Q: What are the two sequences?

A: The target is trafficking protein particle complex subunit 2-like protein from fabids, possibly a single domain of it: MIVCVAVVGHQNNPLYIQSFTEADDALKLHHIVHCSLDVVDERVNNPKKSGPMLNETFLGLLYPIENYKVYGYLTNTKVKFILVTTDLDVKDADVRNFFRRFHAAYVDAVSNPFHVPGKKITSRTFAERVSTIVKSFGFSSAG

The starting design is an 87-residue minibinder: SLLRRKMKVILLMIKDLAKKMKGKEGKALLKIRKKLKRELKKNENDEEKVTKAVKKAQKRMYKKAKSKKQRKLVIRYKWFIDWILDQ

Co-folded model of the target and the binder:
Amino acid sequence: MIVCVAVVGHQNNPLYIQSFTEADDALKLHHIVHCSLDVVDERVNNPKKSGPMLNETFLGLLYPIENYKVYGYLTNTKVKFILVTTDLDVKDADVRNFFRRFHAAYVDAVSNPFHVPGKKITSRTFAERVSTIVKSFGFSSAG
Amino acid sequence: SLLRRKMKVILLMIKDLAKKMKGKEGKALLKIRKKLKRELKKNENDEEKVTKAVKKAQKRMYKKAKSKKQRKLVIRYKWFIDWILDQ
Repeated sequence: MIVCVAVVGHQNNPLYIQSFTEADDALKLHHIVHCSLDVVDERVNNPKKSGPMLNETFLGLLYPIENYKVYGYLTNTKVKFILVTTDLDVKDADVRNFFRRFHAAYVDAVSNPFHVPGKKITSRTFAERVSTIVKSFGFSSAG
Repeated sequence: SLLRRKMKVILLMIKDLAKKMKGKEGKALLKIRKKLKRELKKNENDEEKVTKAVKKAQKRMYKKAKSKKQRKLVIRYKWFIDWILDQ
């Protein structure tokens, strides 16, 4: 199950953090998201040896911690998406699909002319789409 | 309580920041953290006063940063601490 999602700007400024747990657990999840930025920055500053980094990339599993798995994705504008899941059967394909849907929601939110670039995402439509994507996660296996 | 847990996480983050700063600047941040810890303990039931104390400590920590790299790090921690305060 997805327990936390985040959008973090190029300057490591948080733009959106939503947990799906109790408030006390949410504080731990926010700390986990913050710590994951060190892993993302290391991968960005040490590009893969096989060639230059693509404009958009699935970073995969950043690190496991306790019963959580933390996944990352980097947009072509260097905005970071962070996904925290519980220690359930999580397929890479499902995580890739989540980031694809999440990226589409993000693009729509920041393309709104009332959105201030580089600022927090306050769109209710974005929050609702994220909730829908999160709720559908983990129920697609049998089709 | 939620406020006490916020205080614990914030103090942990400042300790981690001080370790990353190293040297004289790291030691200065540990002194600021110690002062903050005392202030938070005094006001542990008053969310507004806790928020004010944390914001004051953040300004002092930023003033201690000397390099561009150190300032960016202090700012990153400030942003995430602020997000926790708003929970």

Q: Where does the binder sit?

A: Its helices 1 and 4 lie against a helical stretch of the target, from Ala23 to Asp41, and the neighbouring loop and strand, from Gln11 to Ile17. Every structure and outcome here is computed, and none is measured. Each candidate is compared with the parent, the best design up to that point.

Q: What does p.Arg76Trp do in the binder's helix 4?

A: Predicted affinity decreases sharply, and the candidate cannot be placed on the target with confidence. In the parent, Arg76 rests against the target's Asn12 and His34, hydrogen-bonds to His34 and forms a salt bridge with Asp38. Tryptophan is rigid and uncharged, so it probably cannot reproduce this polar network. Arginine stays.

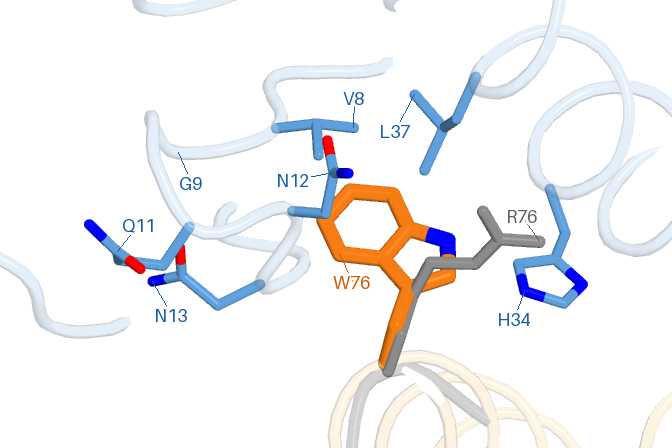
The p.Arg76Trp candidate is overlaid on the parent's pose near the target's Asn12, His34 and Leu37, with the old side chain gray, the new one orange and target residues blue. Each close-up shows one of several predicted models, with close polar atoms joined by dashes; a bond that most other predictions lack is treated as absent in the text.

Q: And p.Leu29Val, in helix 2?

A: Predicted affinity is essentially unchanged. Neither leucine nor the smaller valine makes lasting contact with the target, which probably explains the indifference. The parent is retained.

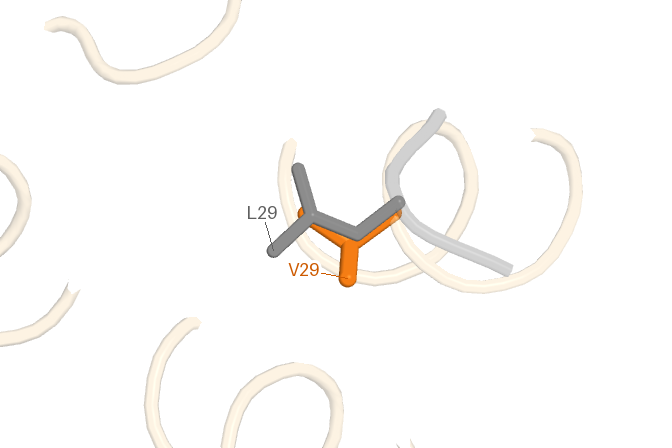
The p.Leu29Val substitution is shown, with no target residue near enough to draw.

Q: What about p.Trp79Leu with p.Trp83Tyr, both in helix 4?

A: Together they decrease predicted affinity. Trp79 covers the target's loop from Gln11 to Pro14, whereas leucine reaches only Asn13. Tyr83 keeps much of tryptophan's footprint and hydrogen-bonds to the backbone of the target's Ile17, but loses Leu15. The binder's Gln87 also leaves the target. Smaller side chains plausibly cover too little surface, though their effects cannot be separated. Both tryptophans stay.

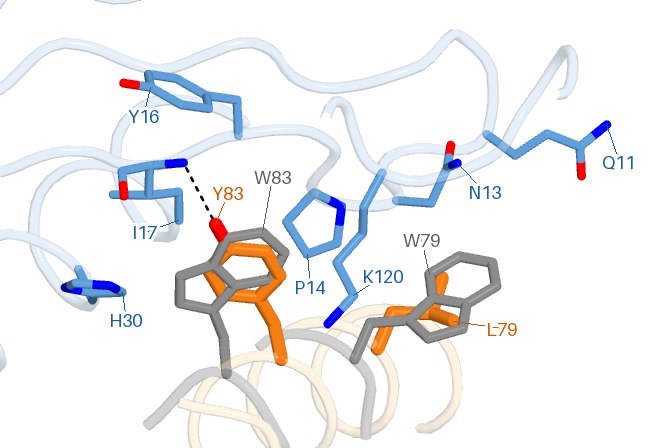
The p.Trp79Leu and p.Trp83Tyr substitutions appear with the target's Asn13, Pro14, Tyr16 and Ile17.

Q: How does p.Leu2Phe fare, at the start of helix 1?

A: Predicted affinity increases. Leucine touches the target's Leu27, while phenylalanine spans both Leu27 and Ala23, so the larger ring likely buries more of this hydrophobic patch. Elsewhere, the binder's Asp86 gains a salt bridge to the target's Lys120. This candidate becomes the parent.

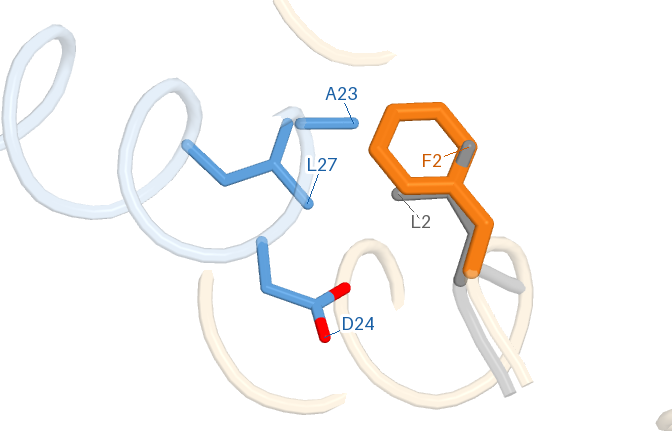
The p.Leu2Phe substitution is shown beside the target's Ala23, Asp24 and Leu27.

Q: What follows from p.Lys20His in helix 1 with p.Asp86Phe in helix 4?

A: The result is a decrease in predicted affinity. Lys20 pairs with the target's Asp38, which the shorter, mostly neutral histidine only grazes. Phe86 gives up the salt bridge to the target's Lys120 and finds no stable contact in exchange. Either lost charge pair could be responsible, and neither substitution is kept.

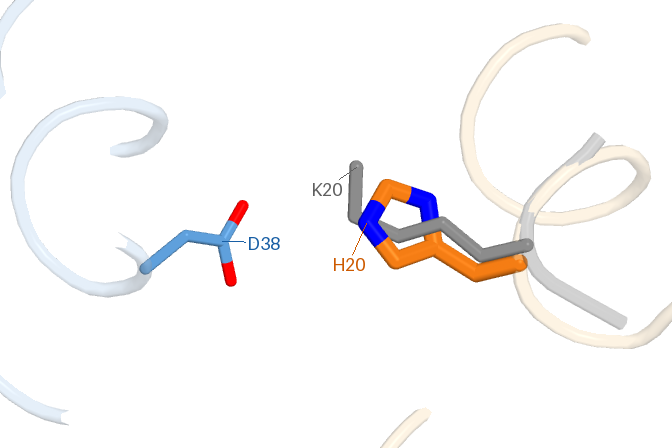
The p.Lys20His substitution is shown near the target's Asp38.

Q: And p.Phe2Ile together with p.Trp79Thr?

A: Predicted affinity decreases steeply. Ile2 still meets the target's Ala23 and Leu27, but Thr79 merely brushes the loop that tryptophan covers. The contacts point toward position 79, although the pair does not isolate it. The parent stands.

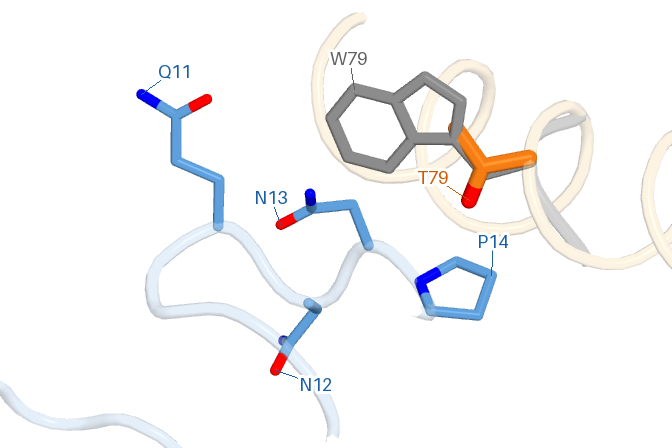
The p.Trp79Thr substitution faces the target's Gln11, Asn12, Asn13 and Pro14.

Q: What does p.Trp79Arg do alone?

A: It decreases predicted affinity. Arginine retains the target's Asn13 and Pro14 but loses Gln11 and Asn12. The binder's Trp83 gains a hydrogen bond to the target's His30, while its Ile84 slips off Leu27. A long, flexible chain seems a poor replacement for a broad ring against this loop, so Trp79 remains.

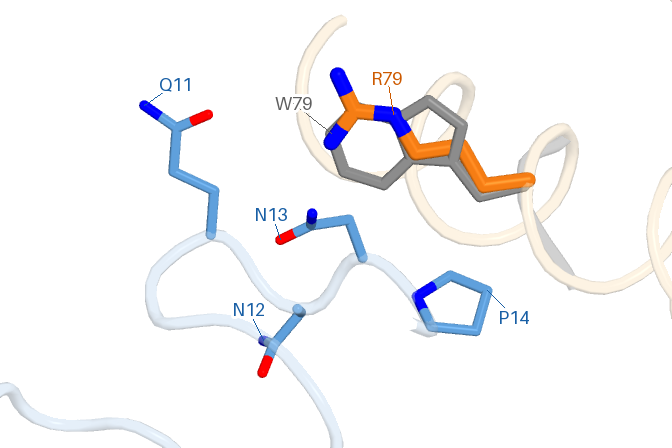
The p.Trp79Arg substitution is drawn with the target's loop from Gln11 to Pro14.

Q: How about p.Lys6Phe in helix 1 with p.Arg76Tyr?

A: There is a large decrease in predicted affinity, with no reliable binding arrangement. In the parent, Lys6 lies against the target's Leu27 and Arg76 links His34 and Asp38. Tyrosine can hydrogen-bond but has no positive charge. Losing arginine could account for the result, which leaves the effect of Phe6 unknown. Neither is adopted.

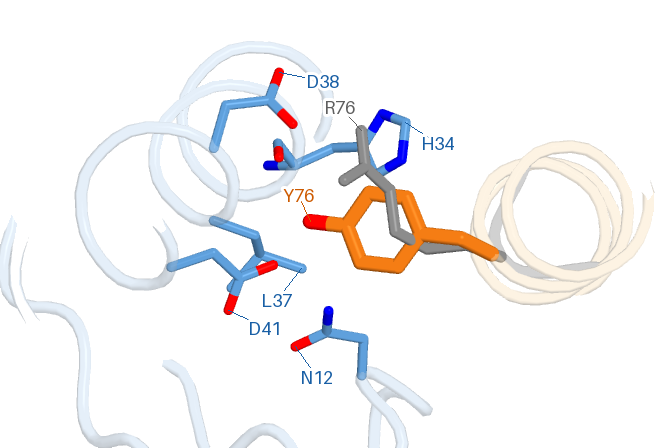
The p.Arg76Tyr substitution, overlaid on the parent's pose, is shown with the target's Asn12, His34 and Asp38.

Q: What happens with p.Met13Gln in helix 1 and p.Gln87Trp at the C-terminus?

A: This pair increases predicted affinity. Methionine simply rests on the target's His34, whereas the glutamine amide hydrogen-bonds to it. Gln87 touches only the target's Leu27, but tryptophan extends over Ala26, Leu27 and His30. The binder's Phe80 also gains contact with His30, including a backbone hydrogen bond.

These additions apparently outweigh the loss of the binder's Asp86 salt bridge and the approach of its Asp16 to the like-charged Asp38 of the target. Neither substitution can take sole credit, and both pass into the new parent.

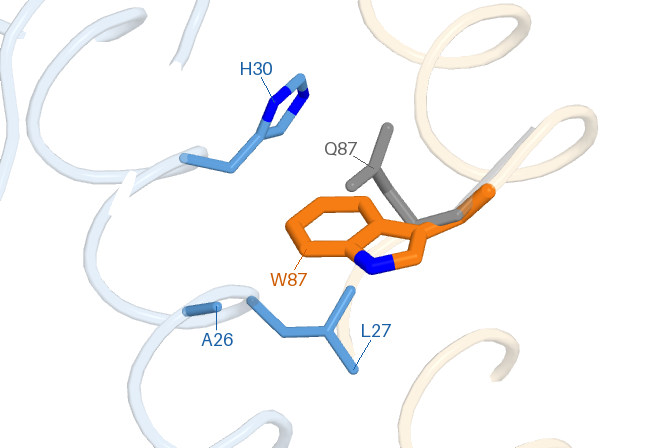
The p.Gln87Trp substitution is shown with the target's Ala26, Leu27 and His30.

Q: What is the effect of p.Phe80Ile, in helix 4?

A: Predicted affinity decreases greatly. Phe80 sits between the target's strands and helix, touching Val8, Pro14, Ile17, His30, His34 and Leu37. Isoleucine keeps only His34, and the binder's Ile84 loses its hold on the target's Leu27 and His30. Despite new hydrogen bonds elsewhere, the shorter, branched side chain probably leaves this largely hydrophobic pocket underfilled. Phenylalanine stays.

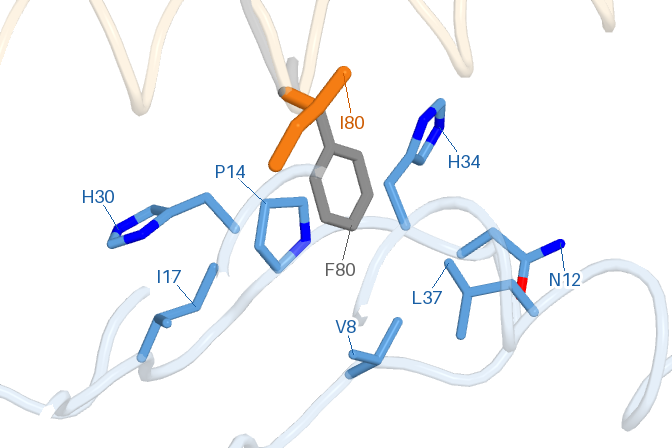
The p.Phe80Ile substitution appears among the target's Val8, Pro14, Ile17, His30, His34 and Leu37.

Q: And p.Trp79His?

A: A large decrease in predicted affinity follows, and the candidate's position on the target is uncertain. Histidine is aromatic, but smaller and more polar than tryptophan, so it may cover too little of the target's Gln11 to Pro14 loop. There are no dependable new contacts to confirm that. The parent is unchanged.

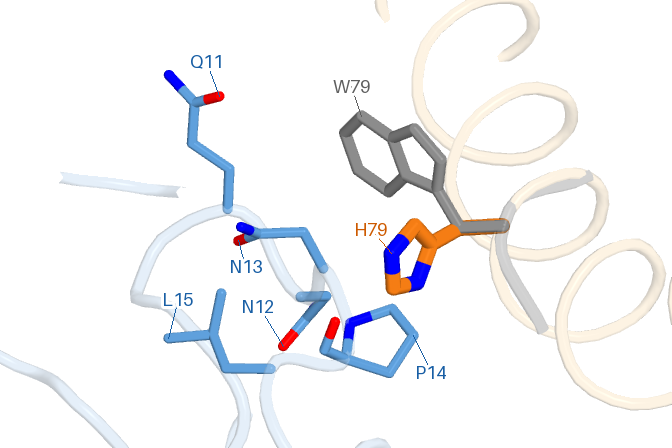
The p.Trp79His candidate is overlaid on the parent's pose beside the target's Gln11 to Leu15.

Q: What about p.Gln13Met with p.Trp79Tyr?

A: Predicted affinity decreases. Returning to methionine trades the hydrogen bond to the target's His34 for simple contact. Tyr79 holds the target's Asn13 and Pro14 but, like arginine, misses Gln11 and Asn12. Both losses may contribute, and the parent keeps Gln13 and Trp79.

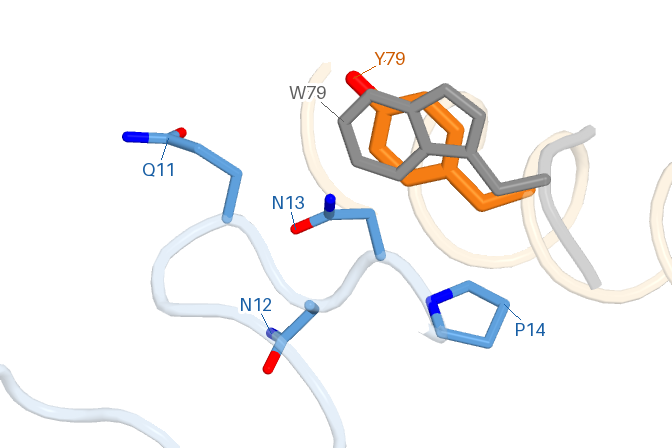
The p.Trp79Tyr substitution is drawn against the target's Gln11, Asn12, Asn13 and Pro14.

Q: How do p.Arg76Leu and p.Tyr77Arg, neighbours in helix 4, fare together?

A: They bring a steep decrease in predicted affinity, and no trustworthy complex emerges. In the parent, both residues meet the target's His34. Leucine can form neither Arg76's hydrogen bond nor its salt bridge, and an arginine one position along points in a different direction, so it presumably cannot stand in. Neither is carried forward.

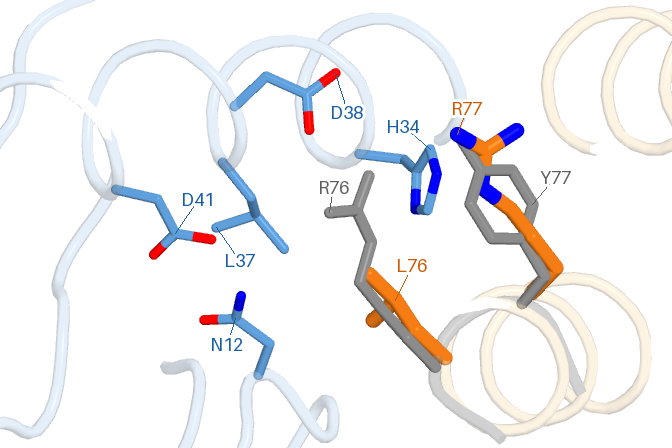
The p.Arg76Leu and p.Tyr77Arg substitutions are overlaid on the parent's pose near the target's Asn12, His34 and Asp38.

Q: And p.Val9His in helix 1 with p.Tyr77Asn?

A: Predicted affinity stays about level. Val9 only skims the target's Leu27 and His31, while histidine settles against Leu27 and Lys28. Asn77 gives up most of tyrosine's contact with the target's His34. The binder's Gln13 and Asp16 gain hydrogen bonds to the target's His30 and His31, respectively, and its Lys6 leaves Leu27. Gains and losses may cancel, or Tyr77 may contribute little. The parent is kept.

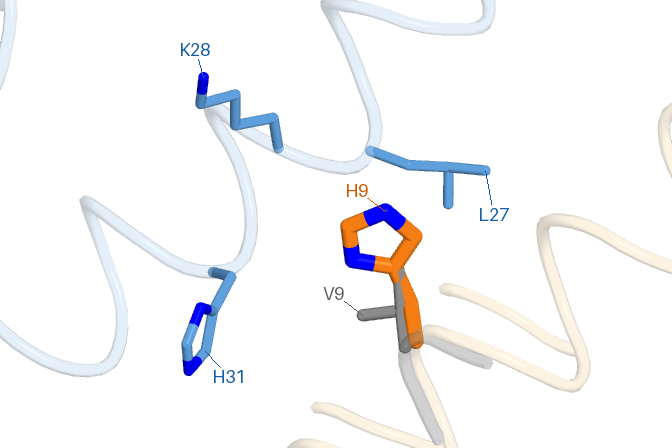
The p.Val9His substitution is shown with the target's Leu27, Lys28 and His31.

Q: What does p.Val9Thr do?

A: It leaves predicted affinity much the same. Threonine resembles valine in shape and likewise only skims the target's Leu27, so its hydroxyl probably has little to gain or lose there. Valine remains.

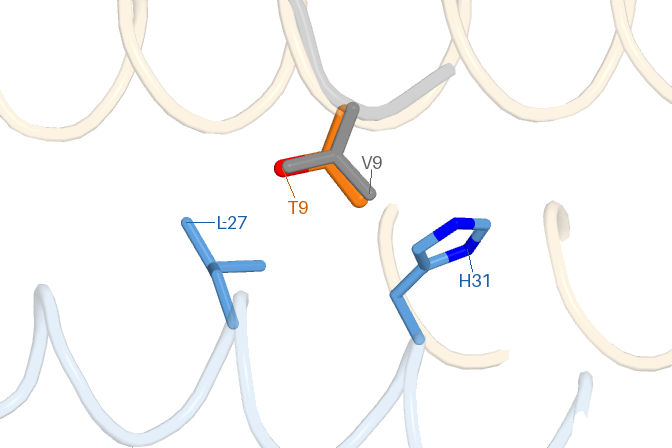
The p.Val9Thr substitution appears beside the target's Leu27 and His31.

Q: And p.Arg5Ala, in helix 1?

A: No appreciable change in predicted affinity results. Arg5 forms a salt bridge with the target's Asp24, which alanine scarcely reaches. That bridge may be worth little at the interface's edge, or its loss may be offset because the binder's Asp16 no longer crowds the target's Asp38. The parent keeps arginine.

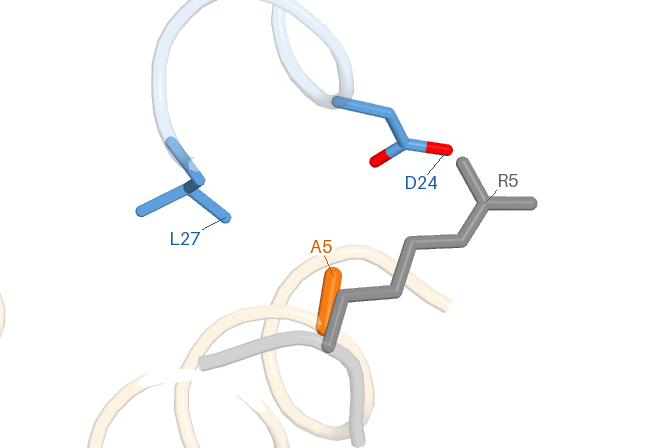
The p.Arg5Ala substitution is shown near the target's Asp24 and Leu27.

Q: What comes of p.Arg76Asp with p.Phe80Leu?

A: Predicted affinity decreases markedly, and the binder has no dependable placement. Aspartate would put a negative charge where arginine pairs with the target's Asp38, and leucine offers less bulk for the pocket that phenylalanine fills. Either could explain the outcome, and neither is kept.

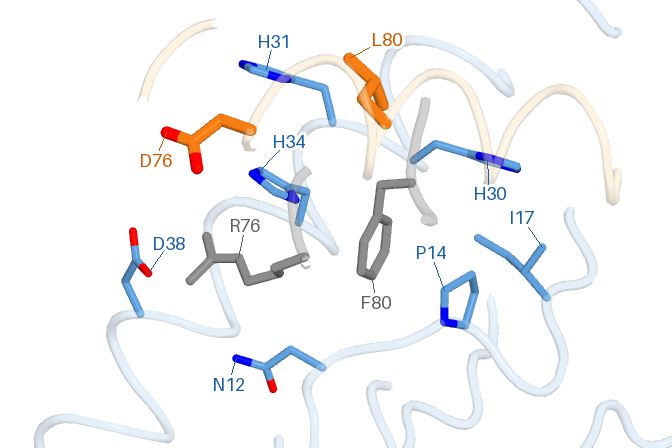
The p.Arg76Asp and p.Phe80Leu substitutions are drawn with the target's Pro14, Ile17, His34 and Asp38.

Q: Which design is best overall?

A: The one carrying p.Leu2Phe, p.Met13Gln and p.Gln87Trp. Its predicted affinity is higher than the starting design's, and its interface is modelled with confidence: SFLRRKMKVILLQIKDLAKKMKGKEGKALLKIRKKLKRELKKNENDEEKVTKAVKKAQKRMYKKAKSKKQRKLVIRYKWFIDWILDW

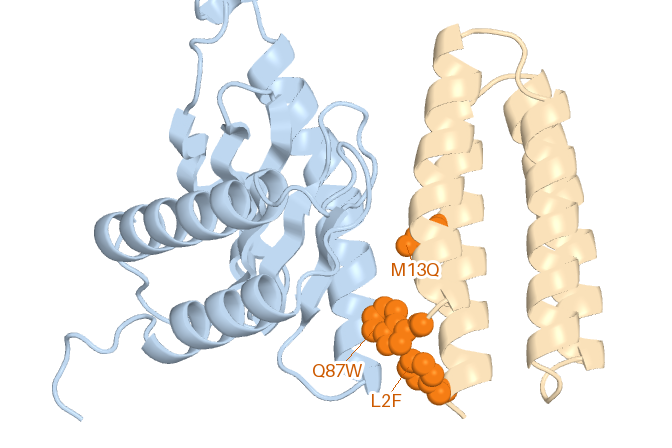
The final complex shows the target in pale blue and the binder in pale orange, with side chains that differ from the start as orange spheres.

Q: What does this target want from a binder?

A: The predictions favor an interface anchored by the binder's helix 4. Arg76 supplies positive charge and hydrogen bonding at the target's Asp38 and His34, Trp79 lays a broad ring over the Gln11 to Pro14 loop, and Phe80 fills the pocket between strands and helix. Trp83 covers the adjoining strand, though it is never varied alone.

Around that core, they favor Phe2 on the hydrophobic patch at the target's Ala23 and Leu27, and Gln13 paired with Trp87, adding a hydrogen bond to His34 and aromatic cover near His30. Lys20, facing the target's Asp38, also seems worth keeping. Binder positions 5, 9, 29 and perhaps 77 look more tolerant. The changes to avoid are removing the positive charge at 76, replacing the large ring at 79 and shrinking the side chain at 80.